Researcher: The target is a diguanylate cyclase from Brachyspira, possibly one domain of it: MIKEINKIIKTLNNIPEPFSVDGIIKTFEKSSKKIIKNFALYFYKDNNSNLWYSTSKNIIKENNKYKLKARNYEFGYLMIESSVEKEYLEIIVAHLSIILYSEKLSFLANRDKLTNLYNRGYLLKYLENKKDEIYSIIIIDLDKFKHYNDSYGHNVGDHVLKIASRVMRETIKNIKYSSLLARYGGEEFIIVIDTKTKKELFNIMETIRKTIYETDFSTDEYSLKATASFGGAIKTDNDTINSLIEKADKALYEAKETGRNKSIINNHTETYKL

The starting design is a 78-residue minibinder: SEKEELAEIALESLNKKVLKIFKDTKYEKRFKKFAKLIMKRIKKDLKKGKNPLKTYFKQKKRVDEFMDNPDDDDLFED

A model of the two together, with the target as the first chain:
């Protein structure tokens, strides 16, 4: 028994970074299998406990509850089915709590609270780590976004942002290129993507643009549509992060000035005379 | 004993994970110093024959207090 507890602690201590909540949970499940029959993990959200993961379809008895807490912050609990004494399980749960807390702290520091996309700060760190690589960026701005706030209130504006964010995330999840999506500003988004050609970049920009255009943004009260304008740029060896963003921003400005709801890639003079 | 060995290993492993929370902050060096102190304390208590799991939870509580208020100098006192 004690040897298995030490094995679980060692395994949890050596999870390679970066790690995710689901990766931590899967590692815990594998390492604990000999002494924990079943467990269910709950996180608190909006005054409710939400089931995040369970190894069993059956309800684990309430008297087997172990708090997930760190820094006087209780963020959930674990229901455990095991014959192991409670004090040993508390040691295991203390380690799991710290690791999950560390991942949630990283999540909160690097994510936009409204959309759960990566934030501007994380995007800039990500680009610094890619400075020696060739990649493209897309700057995206929701067309006439101020109108939604002014006409329908901030709750409708937030709704439009959430839906647009979901659509963009789901669309890029299905493409074959490595990518990162971030909320850069109020209604501005940036995608970093490992494309090498204007044709491939333009096809991705147009896929996203059309998907947003075709998306229903309606609420219970309002029938709503939205569009977005797209500015793209491909990094060259002479580009800094700032010069690349400026190139994409110029393309975005042109998209807005020439009618909105369109995609433009910087260096447009070379695109086509076909 | 196996229980004493578990108490030391568990606290050392906890300290390594908590250190990652403070990595690249102004508290990183301060926590490293604190971690050495609480490892000394648990080893001393175990040599005196104190209950291994109780001594672990005693020192874990001090780690929690550091995380709550890392500037508190009373954390370094007995």
């Amino acid at each position: 028994m004690i040897k298995e507890i030490n094995k679980i602690i060692k395994t949890l201590n050596n999870i390679p970074e970066p790690f995710s909540v689901d990766g931590i949970i899967k590692t815990f499940e594998k390492s604990s299998k000999k002494i924990i029959k079943n467990f269910a993990l709950y996180f608190y959200k909006d005054n409710n406990s939400n089931l995040w993961y369970s190894t069993s379809k059956n309800i684990i008895k309430e008297n087997n509850k172990y708090k997930l807490k760190a820094r006087n912050y209780e963020f959930g609990y674990l229901m455990i089915e095991s014959s192991v004494e409670k004090e040993y399980l508390e040691i295991i749960v203390a380690h799991l709590s710290i690791i999950l807390y560390s991942e949630k702290l990283s999540f909160l520091a690097n994510r936009d609270k409204l959309t759960n996309l990566y934030n501007r700060g994380y995007l800039l760190k990500y680009l610094e780590n890619k400075k020696d690589e060739i990649y493209s960026i897309i700057i995206i701005d929701l067309d006439k976004f101020k109108h939604y706030n002014d006409s329908y209130g901030h709750n409708v504006g937030d709704h439009v942002l959430k839906i647009a964010s979901r659509v963009m995330r789901e669309t890029i999840k299905n493409i074959k290129y490595s990518s990162l999506l971030a909320r850069y500003g109020g209604e501005e988004f940036i995608i970093v993507i490992d494309t090498k050609t204007k044709k491939e970049l333009f096809n991705i920009m147009e896929t996203i643009r059309k998907t947003i255009y075709e998306t229903d943004f309606s609420t219970d009260e309002y029938s709503l549509k939205a569009t977005a304008s797209f500015g793209g740029a491909i990094k060259t060896d002479n580009d800094t992060i700032n010069s690349l963003i400026e190139k994409a921003d110029k393309a975005l400005y042109e998209a807005k000035e020439t009618g909105r709801n369109k995609s433009i890639i910087n260096n447009h003079t070379e695109t086509y005379k076909l | 004993s196996e229980k004493e060995e578990l108490a030391e290993i568990a606290l050392e492993s906890l300290n390594k994970k908590v250190l990652k929370i403070f990595k690249d902050t102004k508290y990183e060096k301060r926590f490293k110093k604190f971690a050495k102190l609480i490892m000394k304390r648990i080893k001393k208590d175990l040599k005196k024959g104190k209950n291994p799991l109780k001594t672990y939870f005693k020192q874990k509580k001090r780690v929690d207090e550091f995380m709550d208020n890392p500037d508190d100098d009373d954390l370094f006192e007995d």

Where do they meet?

Modeller: The binder's first and third helices lie against a mostly helical site. It includes the target's Ile2, Ile5 and Asn13, a stretch from Glu87 to Ser102, and a loop bearing Arg71 and Asn72. All the structures here, and every gain, loss or tie, are computed rather than measured.

Researcher: What does L6D do? The binder's Leu6 rests against the target's Ile2, Ile5 and Tyr88.

Modeller: That design is a poorer predicted binder, and it has no reliable placement on the target. Aspartate is short and charged, so it probably cannot replace leucine among those hydrophobic side chains.

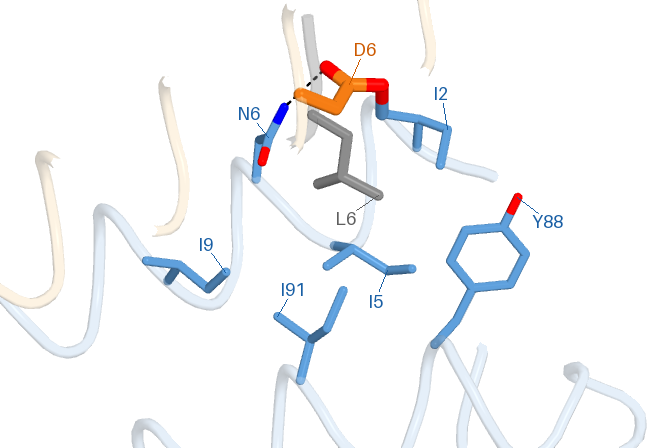
L6D near target Ile2, Ile5 and Tyr88, with the old side chain gray, the new one orange and target residues blue. Throughout, dashed lines are the polar contacts of just the one model drawn; only those that persist from model to model count as bonds in the text.

Researcher: How about I9T, where the binder's Ile9 only grazes the target's Asn6?

Modeller: It gives a better predicted binder and becomes the parent sequence. Thr9 hydrogen bonds to Asn6, so a small polar side chain seems to suit this polar neighbour. The gain comes even though the binder's Lys17 loses a hydrogen bond to the backbone of target Leu12, and its Lys20 loses a salt bridge with target Glu17.

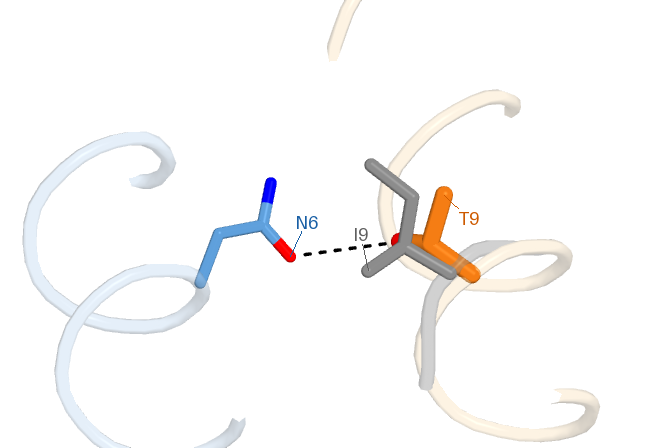
I9T beside target Asn6.

Researcher: The binder's Ala10 has a backbone hydrogen bond with the target's His95. What happens with A10V?

Modeller: The result is a poorer predicted binder. Val10 touches the target's Ile9 and Ile91, but the His95 bond is gone, as are the bond from binder Thr9 to target Asn6 and the contact of binder Lys3 with target Ile2. The extra bulk may nudge the helix out of position.

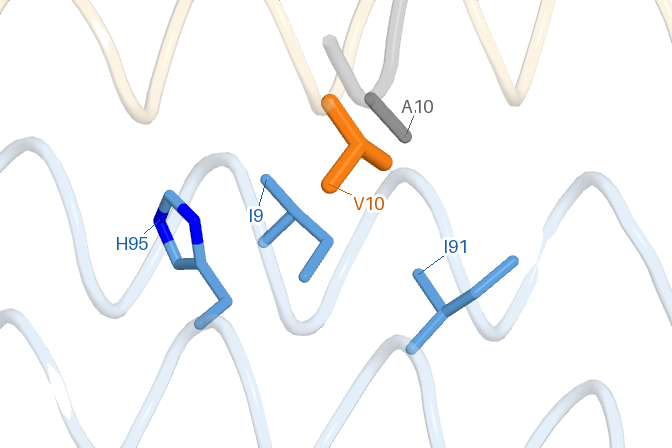
A10V with target Ile9, Ile91 and His95.

Researcher: And I21Q? The binder's Ile21 lightly brushes the target's Ile98, Tyr101, Ser102 and Leu105.

Modeller: This too is a poorer predicted binder, with no dependable pose from which to read contacts. That patch is largely hydrophobic, and a polar amide is likely a bad match even where the contact is light.

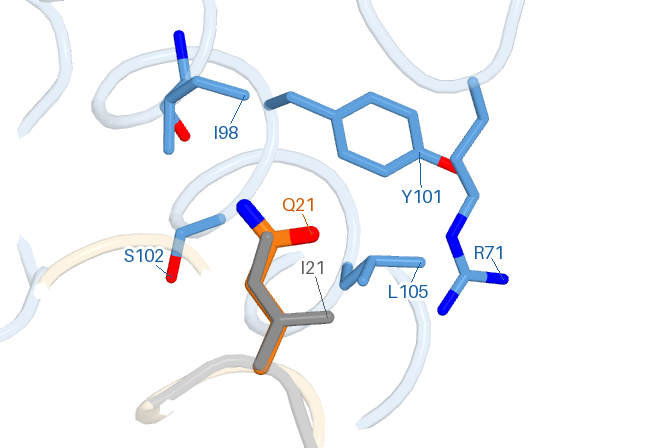
I21Q, with the variant laid onto the earlier design's pose, near target Ile98, Tyr101, Ser102 and Leu105.

Researcher: In the binder's third helix, Tyr56 lies against the target's Ile91. What comes of Y56T?

Modeller: A far poorer predicted binder, whose position on the target is uncertain. Threonine has neither the reach nor the broad face of the ring, so it presumably leaves Ile91 less well covered.

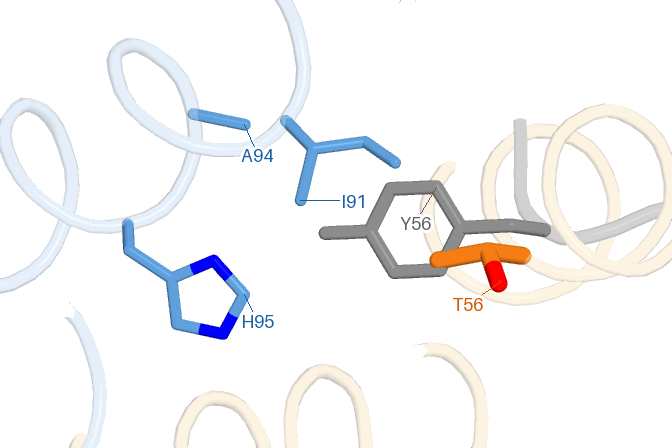
Y56T with target Ile91, Ala94 and His95.

Researcher: What about A10I, again replacing the alanine whose backbone bonds to the target's His95?

Modeller: That makes a much poorer predicted binder, and no convincing complex emerges. Isoleucine is larger than valine and costs more, which suggests there is little room here, however hydrophobic the side chain.

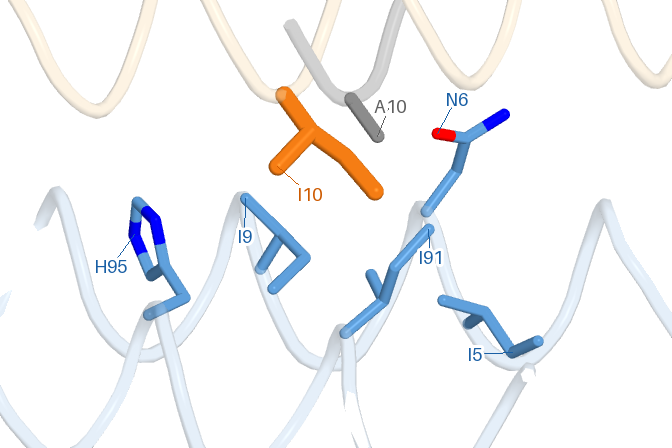
A10I among target Ile5, Asn6, Ile9, Ile91 and His95.

Researcher: The binder's Lys3 touches the target's Ile2. How does K3E fare?

Modeller: Predicted binding is about the same, so the parent sequence keeps lysine. Glu3 still touches Ile2 and adds a hydrogen bond to the target's Tyr88, while binder Asp68 gains one to the backbone of target Asn72. The new bonds bring no clear benefit, perhaps because water competes for such polar groups.

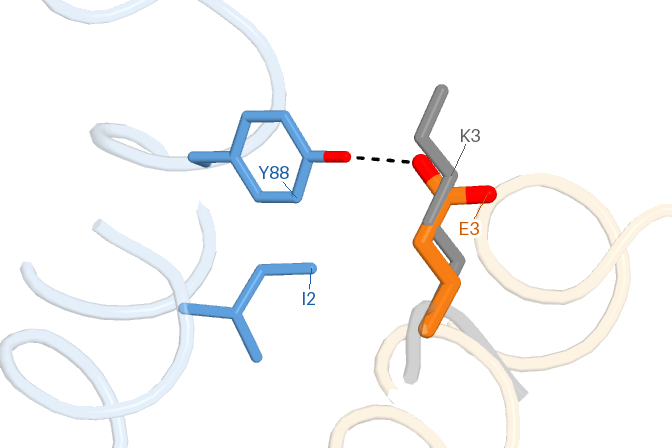
K3E with target Ile2 and Tyr88.

Researcher: What does D68M change? The binder's Asp68 makes only slight contact with the target's Arg71 and Asn72.

Modeller: The design is a far poorer predicted binder and lacks a trustworthy pose. Methionine removes the negative charge beside Arg71 and the oxygens that can accept a hydrogen bond from Asn72. That chemistry may matter more than the slight contact implies.

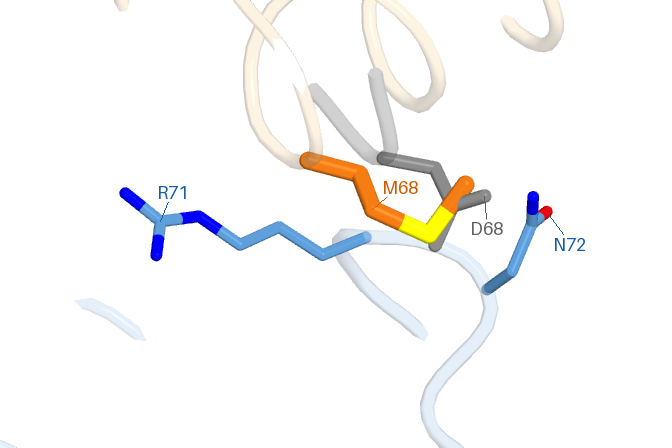
D68M beside target Arg71 and Asn72.

Researcher: The binder's Leu14 sits against the target's Ile98 and has a backbone hydrogen bond with His95. What about L14Y?

Modeller: It is a better predicted binder, and the parent sequence now carries I9T+L14Y. Tyr14 keeps both interactions and also reaches the target's Ala94, so the ring plausibly covers more of that helix. Elsewhere, binder Ile21 settles against target Ile98, binder Lys20 regains its salt bridge with target Glu17, and binder Asp68 bonds to the backbone of target Asn72. These shifts could contribute too.

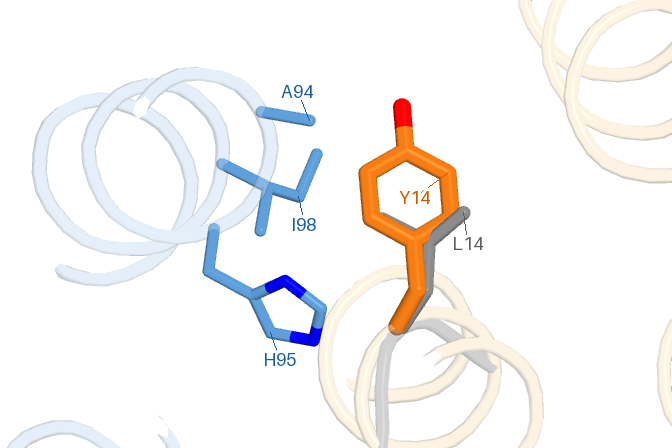
L14Y, with the old binder laid onto the new pose, near target Ala94, His95 and Ile98.

Researcher: The binder's Ile21 now contacts the target's Arg71, Ile98 and Tyr101. How does I21W turn out?

Modeller: It comes out as a poorer predicted binder. Trp21 touches Arg71, Tyr101 and Leu105 but gives up Ile98. Binder Asp68 gains a salt bridge with Arg71 and a hydrogen bond to Asn72, yet the binder's Tyr14, Lys20 and Phe57 lose the target's Ala94, Glu17 and Glu87, respectively. Taken with glutamine, this suggests the position needs a side chain that is both hydrophobic and moderate in size.

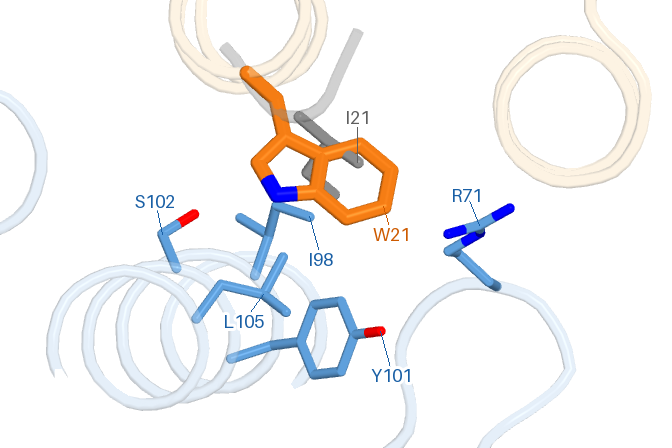
I21W with target Arg71, Ile98, Tyr101 and Leu105.

Researcher: And Y14W? The binder's Tyr14 covers the target's Ala94 and Ile98, with its backbone bonded to His95.

Modeller: Tryptophan makes a poorer predicted binder. It touches all of those residues, but the backbone bond disappears. The binder's Val18 and Met67 also lose the target's Ile98, and its Lys60 loses Ala94. The larger ring system may hold its neighbours away from the surface.

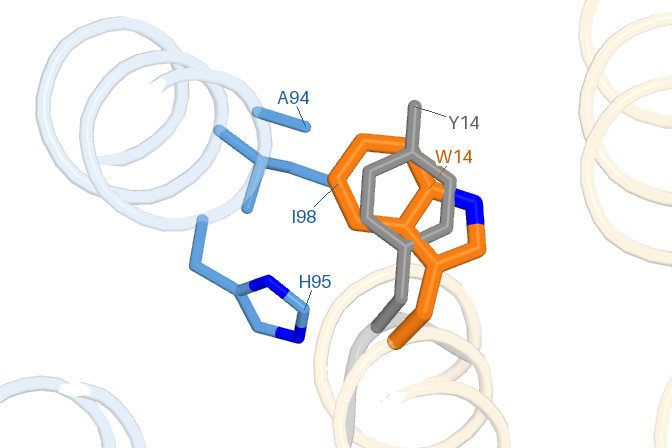
Y14W with target Ala94, His95 and Ile98.

Researcher: The binder's Lys17 lies along the target's Asn13, Ile98 and Ile99. What is the effect of K17V?

Modeller: A better predicted binder results, so the edit joins the parent sequence. Val17 keeps Ile98 and Ile99, probably serving them well without bringing a charge near them. Binder Ile21 gains target Leu105, binder Asp68 forms a salt bridge with target Arg71, and binder Ser13 now bonds to target Asn13 through a backbone hydrogen bond. These changes apparently outweigh the loss of the Tyr14 contact with target Ala94 and the Lys20 salt bridge.

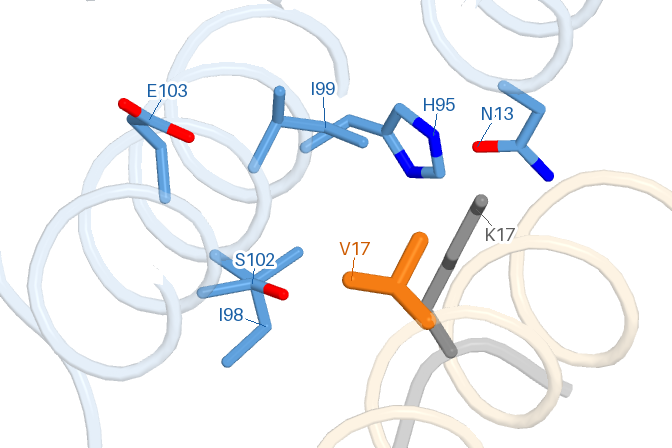
K17V near target Asn13, Ile98 and Ile99.

Researcher: In this parent sequence, Ala10 just skims the target's Ile9 and Ile91. What does A10Q do?

Modeller: It yields a far poorer predicted binder. Gln10 contacts both isoleucines and hydrogen bonds to the target's Asn6, while binder Ser13 loses its backbone bond with target Asn13. As with valine and isoleucine, crowding is the likely cause, and the added contacts do not make up for it.

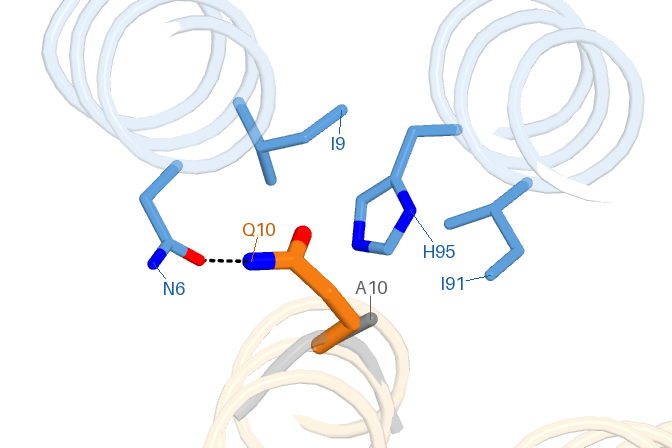
A10Q with target Asn6, Ile9, Ile91 and His95.

Researcher: What about E8I? The binder's Glu8 has no consistent contact with the target.

Modeller: Predicted binding is essentially unchanged, and the edit is not kept. Ile8 finds no steady partner either, so this position probably lies outside the interface.

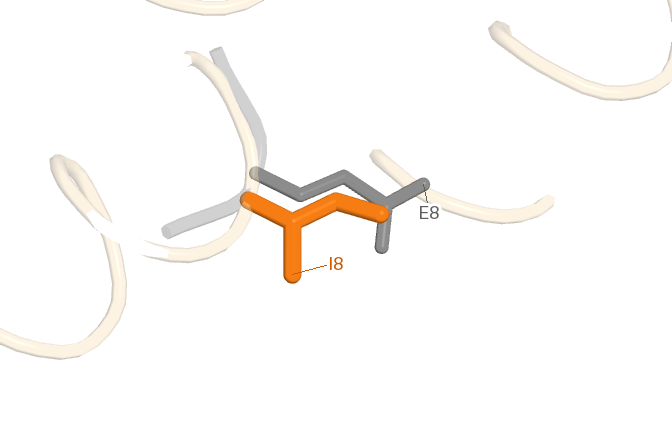
E8I, with no target residue close enough to be drawn.

Researcher: Which design is best overall?

Modeller: The one with I9T+L14Y+K17V, a far better predicted binder than the start, with a confidently modelled interface: SEKEELAETALESYNKVVLKIFKDTKYEKRFKKFAKLIMKRIKKDLKKGKNPLKTYFKQKKRVDEFMDNPDDDDLFED

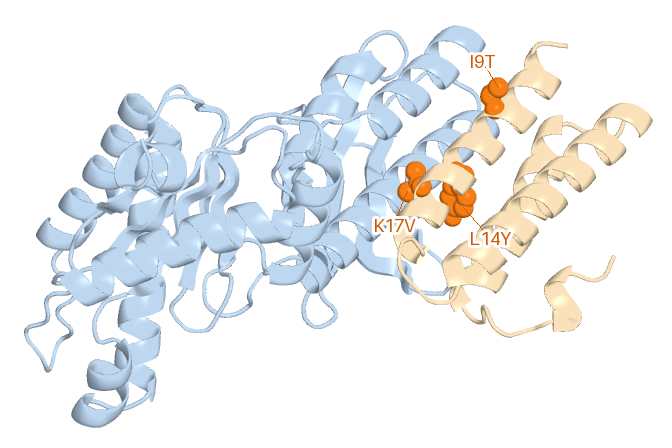
The whole final complex, with the target pale blue, the binder pale orange and the side chains that differ from the start as orange spheres.

Researcher: So what does this target want from a binder?

Modeller: The predictions favor well-fitted hydrophobic cover. On the binder, that means leucine at 6 for the target's Ile2, Ile5 and Tyr88, and tyrosine at 56 for Ile91. Around the target's Ile98, they favor binder Tyr14, Val17 and Ile21. The binder's Val18, Leu53, Phe57 and Met67 add further contact, though no edit tests them.

Polar groups are favored in particular places: threonine at binder position 9, near the target's Asn6, and aspartate at 68, beside Arg71 and Asn72. Binder positions 3 and 8 tolerate the swaps tried.

The predictions argue against enlarging the binder's Ala10, putting tryptophan at 14 or 21, placing a charged or polar side chain at 6 or 21, shrinking Tyr56, or making position 68 hydrophobic. A new contact seems to help only when the rest of the interface still fits.